Q: The target is a ferritin-like domain-containing protein from Fundidesulfovibrio, and the sequence shown may be one domain of it.
Target sequence: MTKTLLKYLNEQLQTEIASFLEYSLRSASCGDPCMERELAAFALEEAEHIRQLMALIARNGGEVSMSAPQSFPADSLDDFFERSLAREDDAILRYTVLLPLLPTEADRAVLQSSIDQEALHREQILRLRSACGHSADRS
The binder is a 74-residue minibinder.
Starting design: MSRRRRSRRVQRRLKRLFERILRFFAGRSGDDSDSDEEVEEAEEAEEDAIENFDLDPEEAAHFFGRLFLAFLMQ

In silico complex, binder last:
């Protein structure tokens, strides 16, 4: 049970690290000041999730797994938005699976807050994509 | 030439974002002045890496990310 909890916490940690790195990279490379600010804010929020997950892993007697990050394709903005939405949905699902595995209400409250934040990220990504709709939909 | 200028611009923006994130978490860690010292050391290492090595933007993001994660783990 604790081994399963630590496995899922570390998997979630890897997802949050990937989001943090890609949002940081896209913030710096997008060339649009508004998008730069929005994606920088996302990166900061993912960094806080990383801190929280590391603390949870440590409190449950585990070691943080720091796998090498994957490459992020230099692809279209639409491909970036699709990848980001999929990663946010995956994060929400894994956090939801983690909730009943956590031993305390305080820990569950932390992850519930993270779920709420990821859901807000998802909505904000959809708004960003709609505002940039030219690359996602020509008509 | 044009590629190097774009890469340097992206690296500078990554550096600024990274510094902002580090300072945010250094403030959140409370009264630990050692954290402030480590943030400044990390920023100097970033500057040296950019100046001394030709990092593309993805490599720079991984470099800055590793420094931030190391900061969190201490």
């Amino acid at each position: 049970m604790t081994k399963t909890l630590l496995k899922y916490l570390n998997e979630q940690l890897q997802t949050e690290i990937a989001s943090f790195l890609e949002y940081s990279l896209r913030s710096a490379s997008c060339g649009d000041p508004c998008m730069e600010r929005e994606l920088a804010a996302f990166a900061l929020e993912e960094a806080e999730h990383i801190r929280q997950l590391m603390a949870l892993i440590a409190r449950n007697g585990g070691e943080v797994s720091m796998s090498a990050p994957q490459s992020f394709p230099a692809d279209s903005l639409d491909d970036f938005f699709e990848r980001s939405l999929a990663r946010e949905d995956d994060a929400i699902l894994r956090y939801t699976v983690l909730l009943p595995l956590l031993p305390t209400e305080a820990d569950r409250a932390v992850l519930q807050s993270s779920i709420d934040q990821e859901a807000l990220h998802r909505e904000q990504i959809l708004r960003l994509r709609s505002a940039c709709g030219h690359s996602a939909d020509r008509s | 030439m044009s590629r190097r200028r774009r890469s340097r611009r992206v690296q500078r923006r990554l550096k600024r974002l990274f510094e902002r994130i580090l300072r945010f978490f250094a403030g959140r860690s409370g009264d630990d002045s050692d954290s402030d010292e480590e943030v400044e050391e990390a920023e100097e290492a970033e500057e040296d890496a950019i100046e001394n090595f030709d990092l593309d933007p993805e490599e720079a993001a991984h470099f800055f990310g590793r420094l931030f994660l190391a900061f969190l783990m201490q």
Where do the two meet?

A: Mostly helix against helix. Helices 1 and 3 of the binder lie on a largely greasy target surface that includes Ile17, Phe20, Leu21, Leu25 and Leu44. Small residues sit among these (Ser24, Ala28, Ala40), with charged Glu48 and Arg51 towards one side and a loop from Met66 to Phe72. On the binder, Leu14, Leu17, Ile21 and Phe24 supply helix 1's greasy contacts, and Phe68, Leu69 and Leu72 supply helix 3's. Arg28 pairs with the target's Glu48, and Glu58 hydrogen-bonds in the loop. Structures and binding outcomes here are all computed, so experiments could come out differently.

Q: The first candidate combines valine 10 to methionine, alanine 61 to lysine and phenylalanine 68 to leucine. Val10 packs against the target's Ala28 and Ser29, Ala61 only grazes Leu21 and Leu25, and Phe68 covers Phe20 and Ala47. In the model, do these substitutions tighten or loosen the complex?

A: They loosen it, by a large predicted margin, and the starting design stays the current lead. The model finds no binding arrangement it trusts, so there are no new contacts to read. One plausible factor is lysine's charge beside two target leucines, but the three substitutions can't be separated.

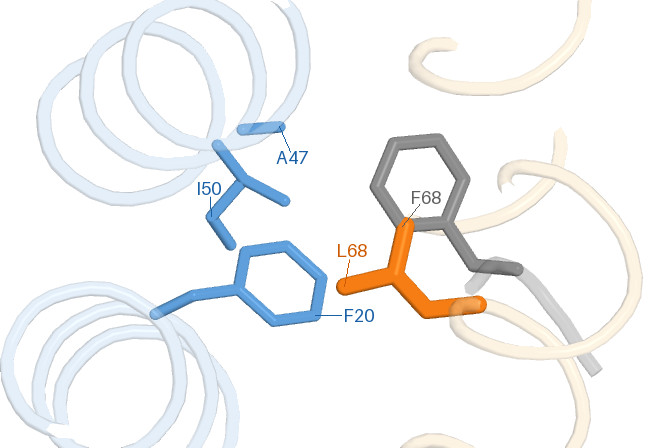
Phenylalanine 68 to leucine, near the target's Phe20, Ala47 and Ile50, with the old side chain gray, the new one orange and the target blue. Only one of the repeated predictions is pictured each time, with dashes for its possible hydrogen bonds; the description keeps to bonds found in a majority of the models.

Q: The next candidate pairs leucine 17 to histidine with phenylalanine 68 to leucine. Leu17 packs on the target's Ser24 and Ala40, and Phe68 on Phe20 and Ala47. Is it worth pursuing for binding?

A: No, it is predicted to bind worse, and the lead is unchanged. His17 keeps both neighbors and adds a hydrogen bond to Ser24, while Leu68 keeps Phe20 but loses Ala47. The smaller side chain at 68 may cost greasy contact, though the histidine could contribute too.

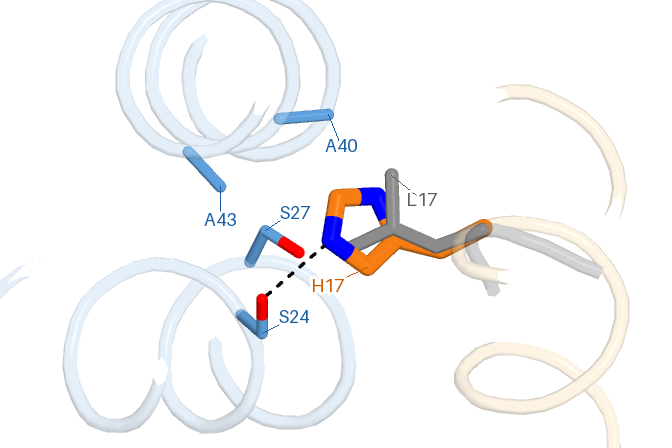
Leucine 17 to histidine, near the target's Ser24, Ser27, Ala40 and Ala43.

Q: Now leucine 17 to threonine with alanine 61 to glycine. Leu17 sits on the target's Ser24 and Ala40, and Ala61 lies lightly against Leu21 and Leu25. Do these substitutions damage the interface?

A: Yes, predicted binding suffers badly, and the lead stays put. The model can't place this variant reliably, so its contacts are unknown. Both new side chains offer less greasy surface than the old ones, which may be part of the reason.

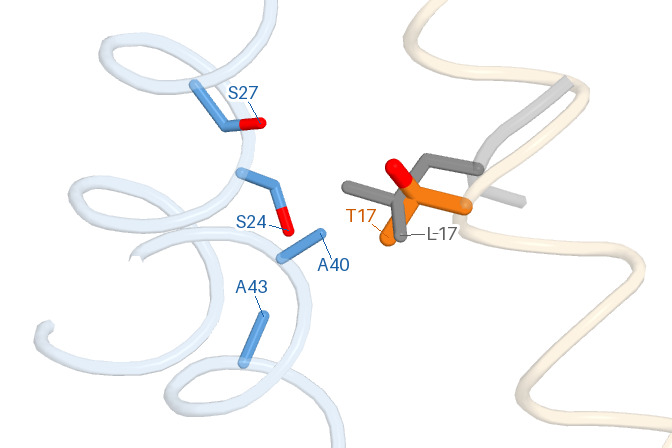
Leucine 17 to threonine, near the target's Ser24, Ser27, Ala40 and Ala43.

Q: Take valine 10 to isoleucine together with aspartate 34 to glutamate. Val10 packs on the target's Ala28 and Ser29; Asp34, in helix 2, has no steady target contact. Would the complex be more or less stable?

A: More stable, according to the prediction, and this candidate becomes the current lead. Ile10 rests on the same two residues, and Glu34 still touches nothing on the target. Isoleucine's slightly larger greasy side chain may help against Ala28, but the pair was tried together, so neither substitution earns the credit alone.

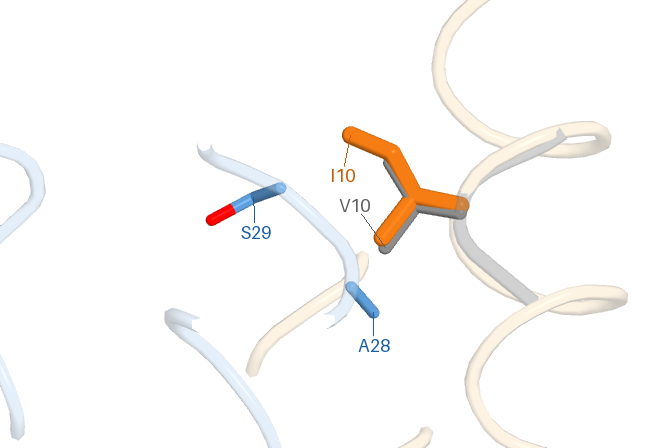
Valine 10 to isoleucine, near the target's Ala28 and Ser29.

Q: On that lead, consider arginine 20 to alanine, phenylalanine 25 to leucine and glycine 65 to leucine. Arg20 skims the target's Ala40, Phe25 packs on Ala47, Glu48 and Arg51, and Gly65 lies close to Phe20 and Leu21. Does this do anything to binding?

A: Yes, it weakens it greatly in the prediction, so the lead is kept. Leu65 gains packing on Ile17, Phe20 and Leu21, and Phe68 reaches Ile50. Against that, Ala20 touches nothing, Leu25 loses Arg51, Glu58 and His62 both lose Phe72, and Leu69 loses Ile17. These mixed contacts don't explain so large a fall.

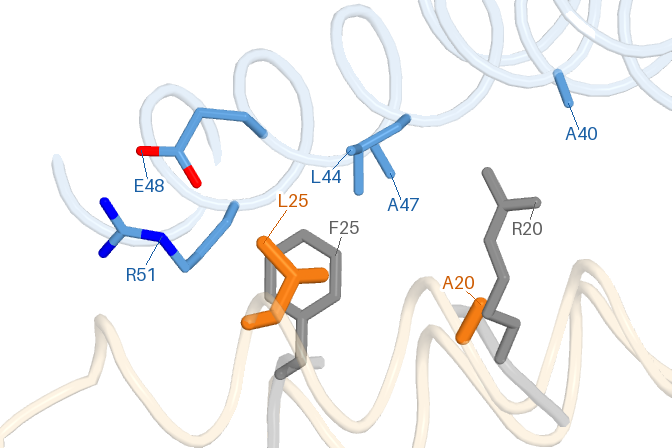
Arginine 20 to alanine and phenylalanine 25 to leucine, near the target's Ala40, Leu44, Ala47, Glu48 and Arg51.

Q: Another trio: phenylalanine 25 to leucine, alanine 61 to leucine and glycine 65 to phenylalanine. The old Phe25 packs on the target's Ala47, Glu48 and Arg51, while Ala61 and Gly65 make only slight contact, with Leu21 and Leu25 and with Phe20 and Leu21. Could someone order it without worrying about losing binding?

A: Yes, binding is predicted to improve, and this is the new lead. Leu61 now packs on Leu21 and Leu25, and Phe65 on Ile17, Phe20, Leu21 and Ala68. Leu25 keeps only a hydrogen bond from its backbone to Arg51, and Glu58 loses some loop contacts. The likely gain is the added greasy surface at 61 and 65, though the trio isn't separated.

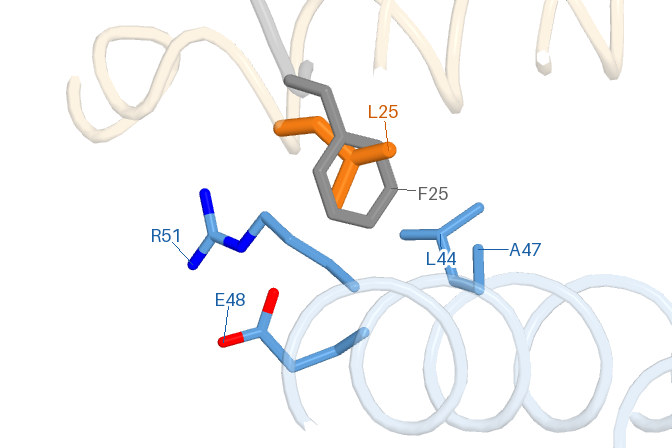
Phenylalanine 25 to leucine, near the target's Leu44, Ala47, Glu48 and Arg51.

Q: The next candidate carries arginine 13 to lysine, glycine 27 to glutamate and alanine 70 to arginine. Arg13 packs on the target's Ala28 and forms a salt bridge with Glu36; the other two have no steady target contact. Does the modelled complex tighten or loosen?

A: It loosens sharply, and the lead holds its place. No dependable docked structure emerges, so the lysine's contacts can't be judged here. It keeps arginine's positive charge, and nothing in the contacts shows which of the three does the harm.

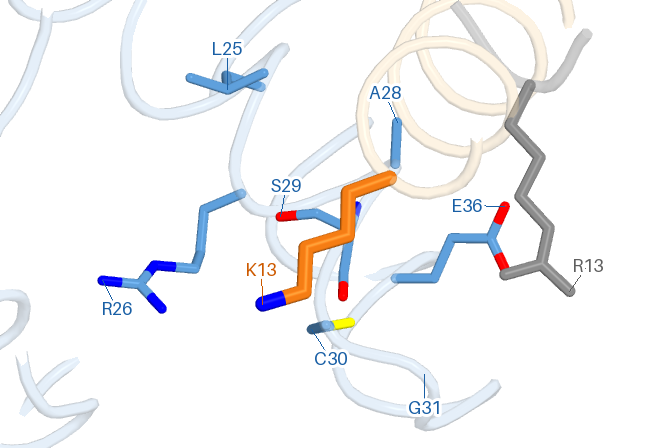
Arginine 13 to lysine, laid onto the earlier design's pose, near the target's Leu25, Arg26, Ala28, Ser29, Cys30, Gly31 and Glu36.

Q: What about leucine 14 to glutamine, leucine 17 to tyrosine and proline 57 to leucine? Leu14 packs on the target's Ser24 and Ala28, Leu17 on Ser24 and Ala40, and Pro57 makes faint contact with Leu25. Is this worth pursuing for binding?

A: No, predicted binding is far worse, and the lead remains. The model is unsure where the binder would sit. Polar glutamine in place of a greasy leucine, and bulkier tyrosine near small residues, are both plausible troubles, but they arrive together.

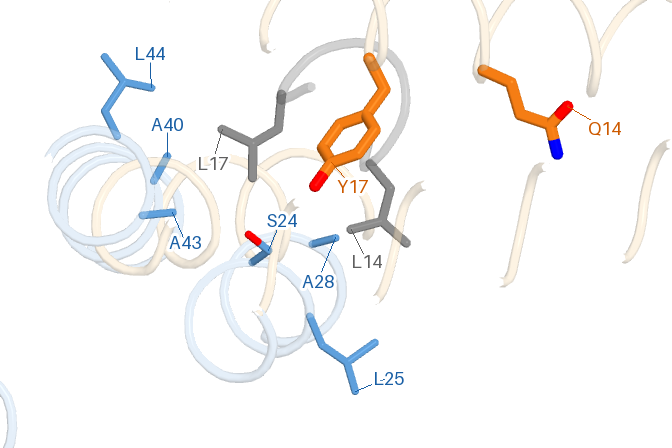
Leucine 14 to glutamine and leucine 17 to tyrosine, laid onto the earlier design's pose, near the target's Ser24, Leu25, Ala28, Ala40, Ala43 and Leu44.

Q: Now leucine 25 to glutamate, phenylalanine 65 to aspartate and methionine 73 to phenylalanine. Leu25's backbone hydrogen-bonds to the target's Arg51, Phe65 covers Ile17, Phe20, Leu21 and Ala68, and Met73 packs on Met54. Do these damage the interface?

A: Yes, the predicted loss is large, and the lead is untouched. The variant yields no trustworthy docking. A likely contributor is aspartate 65, which would put a negative charge among greasy target residues, although the other two changes can't be ruled out.

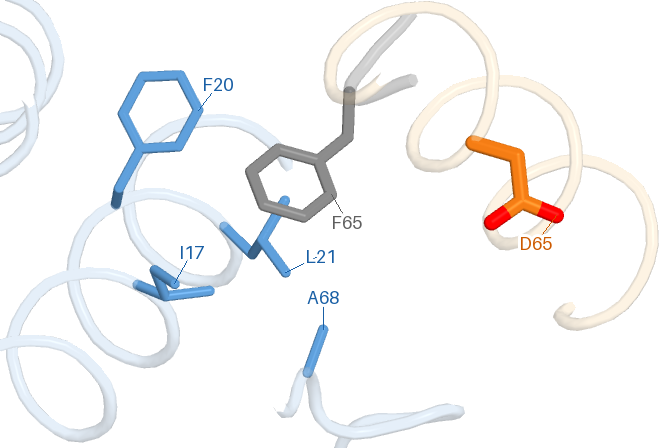
Phenylalanine 65 to aspartate, laid onto the earlier design's pose, near the target's Ile17, Phe20, Leu21 and Ala68.

Q: Arginine 13 to lysine returns, this time with glutamate 19 to valine. Arg13 has its packing on the target's Ala28 and its salt bridge with Glu36; Glu19 has no steady target contact. Would the complex be more or less stable?

A: About equally stable in the prediction, so the lead isn't replaced. Lys13 keeps Ala28 and the salt bridge, and also packs on Glu36; Val19 still touches nothing. The retained positive charge probably suffices, which suggests lysine 13 alone did not sink the earlier trio.

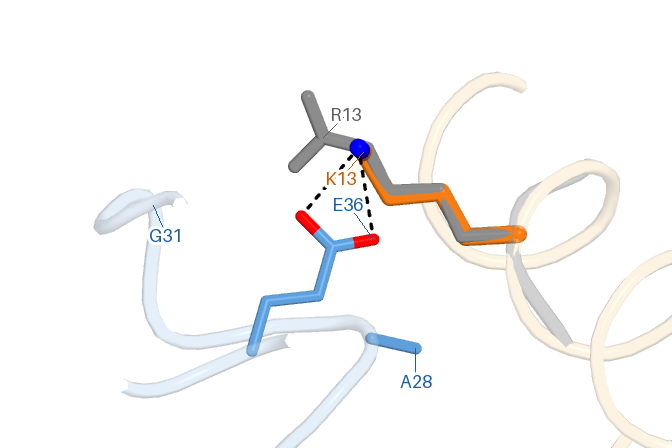
Arginine 13 to lysine, near the target's Ala28, Gly31 and Glu36.

Q: Consider isoleucine 10 to tyrosine, glutamate 58 to tryptophan and leucine 61 to isoleucine. Ile10 packs on the target's Ala28 and Ser29, Glu58 packs on Ser71 and hydrogen-bonds to Phe72's backbone, and Leu61 packs on Leu21 and Leu25. Does this do anything to binding?

A: Yes, it weakens it severely by prediction, and the lead stays. Tyr10 keeps its neighbors, Trp58 spreads over Leu25, Gln70, Ser71 and Phe72, and Ile61 swaps Leu25 for Ser24. But Glu58's hydrogen bond is gone, and His62 loses its contacts with Gln70. Those polar losses may matter, though they hardly account for the size of the drop.

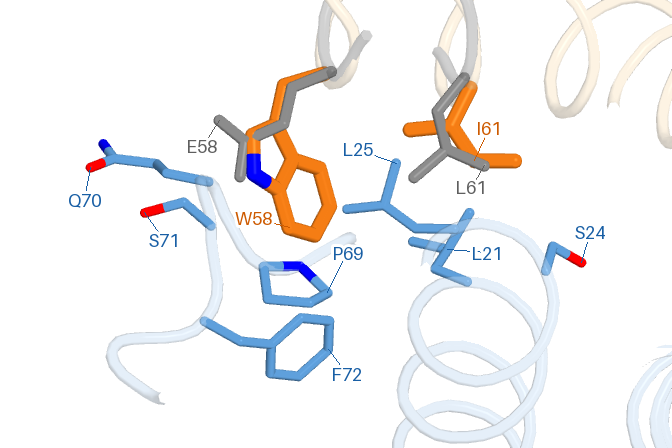
Glutamate 58 to tryptophan and leucine 61 to isoleucine, near the target's Leu21, Ser24, Leu25, Pro69, Gln70, Ser71 and Phe72.

Q: A single substitution: histidine 62 to leucine. His62 hydrogen-bonds to the backbones of the target's Pro69 and Gln70 and packs on Gln70. Can it be ordered without worrying about losing binding?

A: Yes, binding is expected to hold steady, without displacing the lead. Leu62 gives up those hydrogen bonds but packs on Phe72, as Glu58 now does too. New greasy contact probably offsets the lost polar ones.

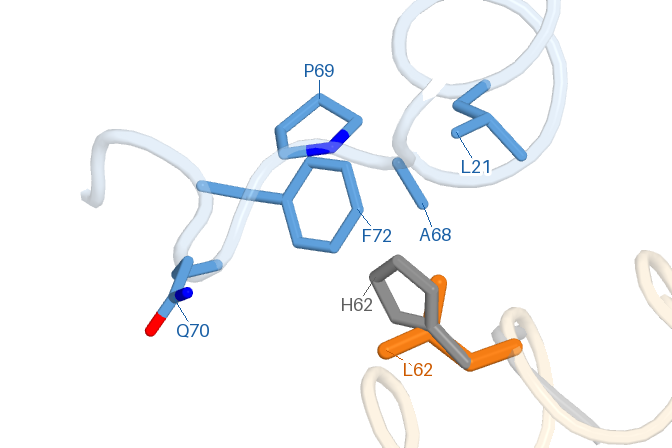
Histidine 62 to leucine, near the target's Leu21, Ala68, Pro69, Gln70 and Phe72.

Q: Histidine 62 to leucine again, now with leucine 61 to asparagine. Leu61 packs on the target's Leu21 and Leu25, and His62 holds the loop at Pro69 and Gln70. Does the modelled complex tighten or loosen?

A: It loosens greatly, and the lead is retained. The binder settles in a shifted position where neither Asn61 nor Leu62 has steady target contact, and Glu58 loses its hold on Ser71 and Phe72. Since leucine 62 alone is tolerated, the asparagine is the likely problem: a polar side chain replacing a greasy one.

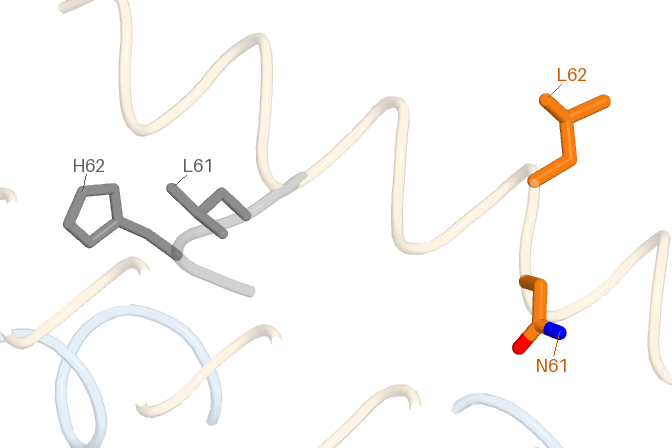
Leucine 61 to asparagine and histidine 62 to leucine, with the old binder laid onto the new pose and no target residue close enough to be drawn.

Q: Phenylalanine 18 to tyrosine, alone. Phe18 packs on the target's Phe20. Is it worth pursuing for binding?

A: No, it is predicted to bind far worse, and the lead stands. The model no longer commits to a docked position. Tyrosine is still aromatic, so the added polar hydroxyl is the likely suspect, but the missing contacts leave that unconfirmed.

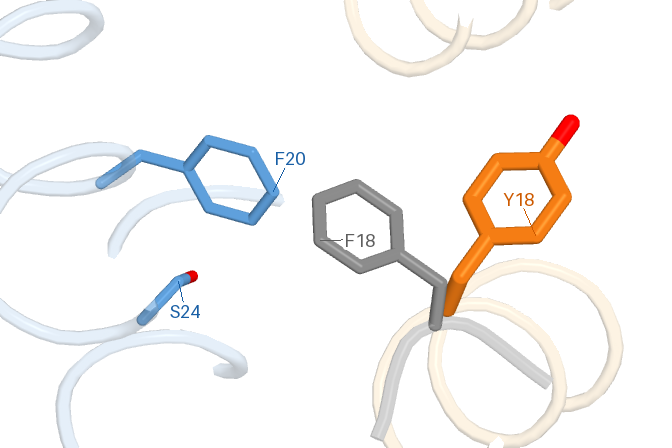
Phenylalanine 18 to tyrosine, near the target's Phe20 and Ser24.

Q: Glutamate 46 to methionine, also alone. Glu46 is in helix 2, without steady target contact. Does it damage the interface?

A: No, it likely benefits binding in the prediction, and it becomes the current lead. Met46 doesn't touch the target either. Elsewhere, Arg13 gains a hydrogen bond to Ala28's backbone and Glu58 packs on Leu25, while Leu61 loses Leu25, His62 loses one hydrogen bond and Phe68 loses Phe20. The contacts don't explain the gain.

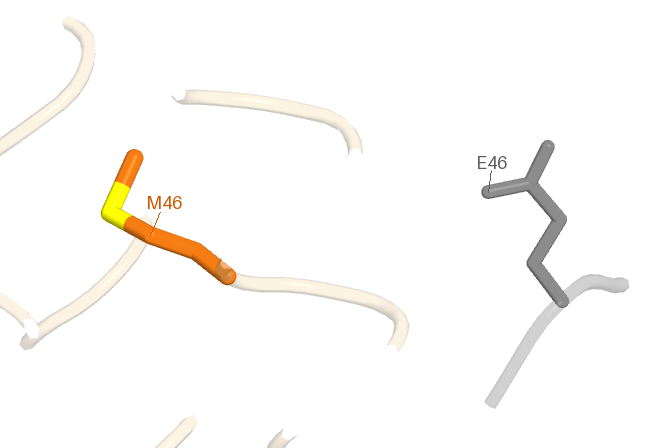
Glutamate 46 to methionine, with the old binder laid onto the new pose and no target residue close enough to be drawn.

Q: On this lead, try isoleucine 10 to phenylalanine, isoleucine 21 to leucine and phenylalanine 24 to valine. Ile10 packs on the target's Ala28 and Ser29, Ile21 on Phe20 and Leu44, and Phe24 on Leu44. Would the complex be more or less stable?

A: Much less stable, the model predicts, so the lead is kept. Phe10 adds Leu25, and the other two keep their neighbors, yet Arg13 loses its hydrogen bond to Ala28's backbone and Glu58 loses Leu25. Valine's smaller size at 24 may hurt, but the trio hides each share.

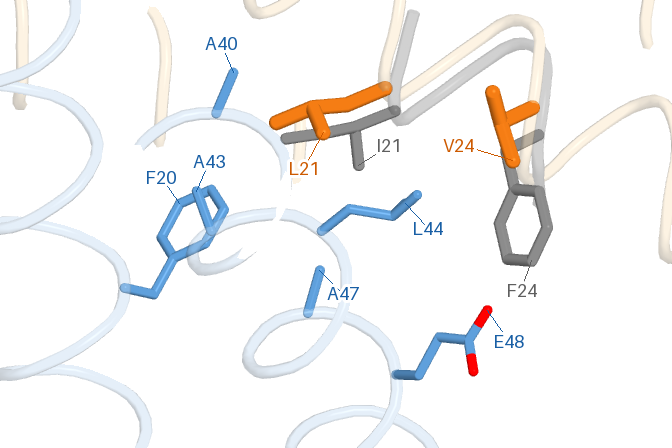
Isoleucine 21 to leucine and phenylalanine 24 to valine, near the target's Phe20, Ala40, Ala43, Leu44, Ala47 and Glu48.

Q: Next, leucine 17 to asparagine with phenylalanine 65 to valine. Leu17 packs on the target's Ser24 and Ala40, and Phe65 on Ile17, Phe20, Leu21 and Ala68. Does this do anything to binding?

A: Yes, it is predicted to weaken it, and the lead doesn't change. Asn17 has only slight contact with Ser27 and Ala40, and Val65 keeps Phe20 and Leu21 but loses Ile17 and Ala68. Less greasy contact at both positions is the likely reason, despite small gains by Leu61, His62 and Phe68.

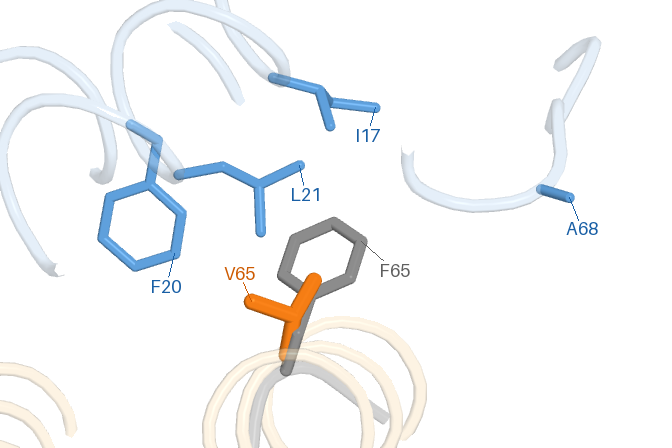
Phenylalanine 65 to valine, near the target's Ile17, Phe20, Leu21 and Ala68.

Q: Then phenylalanine 24 to arginine, arginine 28 to glutamate and serine 33 to glutamate. Phe24 packs on the target's Leu44; Arg28 forms a salt bridge with Glu48 but sits near like-charged Arg51; Ser33 has no steady target contact. Can this be ordered without worrying about losing binding?

A: Yes, binding should hold steady, by the prediction, and the lead is not replaced. Arg24 still packs on Leu44 and pairs with Glu48, while Glu28 pairs with Arg51 and now sits near like-charged Glu48. The charge pairs are rearranged rather than lost, which probably explains the balance.

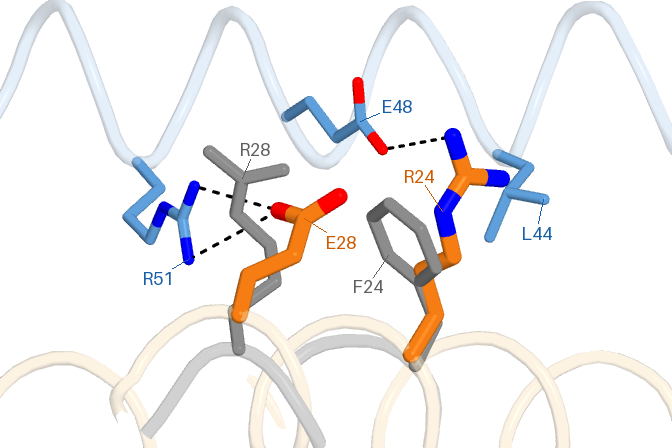
Phenylalanine 24 to arginine and arginine 28 to glutamate, near the target's Leu44, Glu48 and Arg51.

Q: Which design ends up best overall?

A: The current lead, the one with methionine 46. It also carries isoleucine 10, glutamate 34, leucine 25, leucine 61 and phenylalanine 65, and it is predicted to bind far better than the starting design.
Final design: MSRRRRSRRIQRRLKRLFERILRFLAGRSGDDSESDEEVEEAEEAMEDAIENFDLDPEEALHFFFRLFLAFLMQ

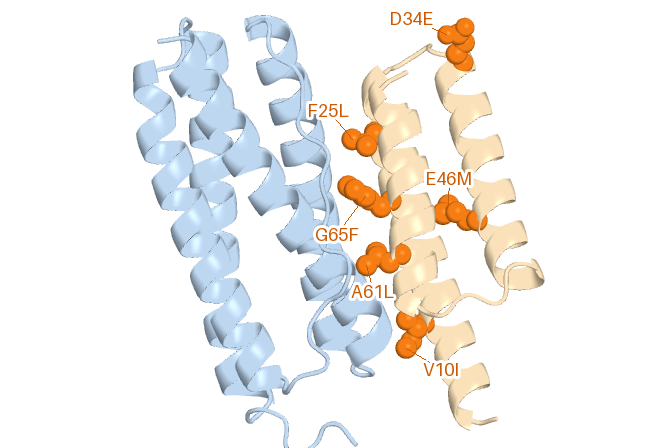
The whole final complex, with the target pale blue, the binder pale orange and the side chains that differ from the start shown as orange spheres.

Q: So what does this target want from a binder?

A: The predictions favor two helices presenting a continuous greasy face. On helix 1, position 10 suits a branched aliphatic residue against Ala28 and Ser29; methionine, tyrosine and phenylalanine all appear in losing groups. Leucine 17 looks worth keeping, since histidine, threonine, tyrosine and asparagine all accompany losses, though never alone. Phenylalanine 18 has the clearest case, because tyrosine fails there by itself.

On helix 3, leucine at 61 and phenylalanine at 65 fit the surface around Leu21 and Phe20. Asparagine at 61 is the best-supported warning; at 65, leucine, valine and aspartate fall only in company. Phenylalanine 68 also seems better left alone, as leucine appears there in two losing groups.

Charge belongs where the target can answer it. Position 13 accepts arginine or lysine near Glu36, and positions 24 and 28 can share out the pairing with Glu48 and Arg51. Position 62 tolerates histidine or leucine. What to avoid is polar or charged side chains facing the greasy patch without a partner, and trimming large greasy ones that already pack well. Methionine 46 is a reminder that a residue away from the interface can shift the prediction for reasons the contacts don't reveal.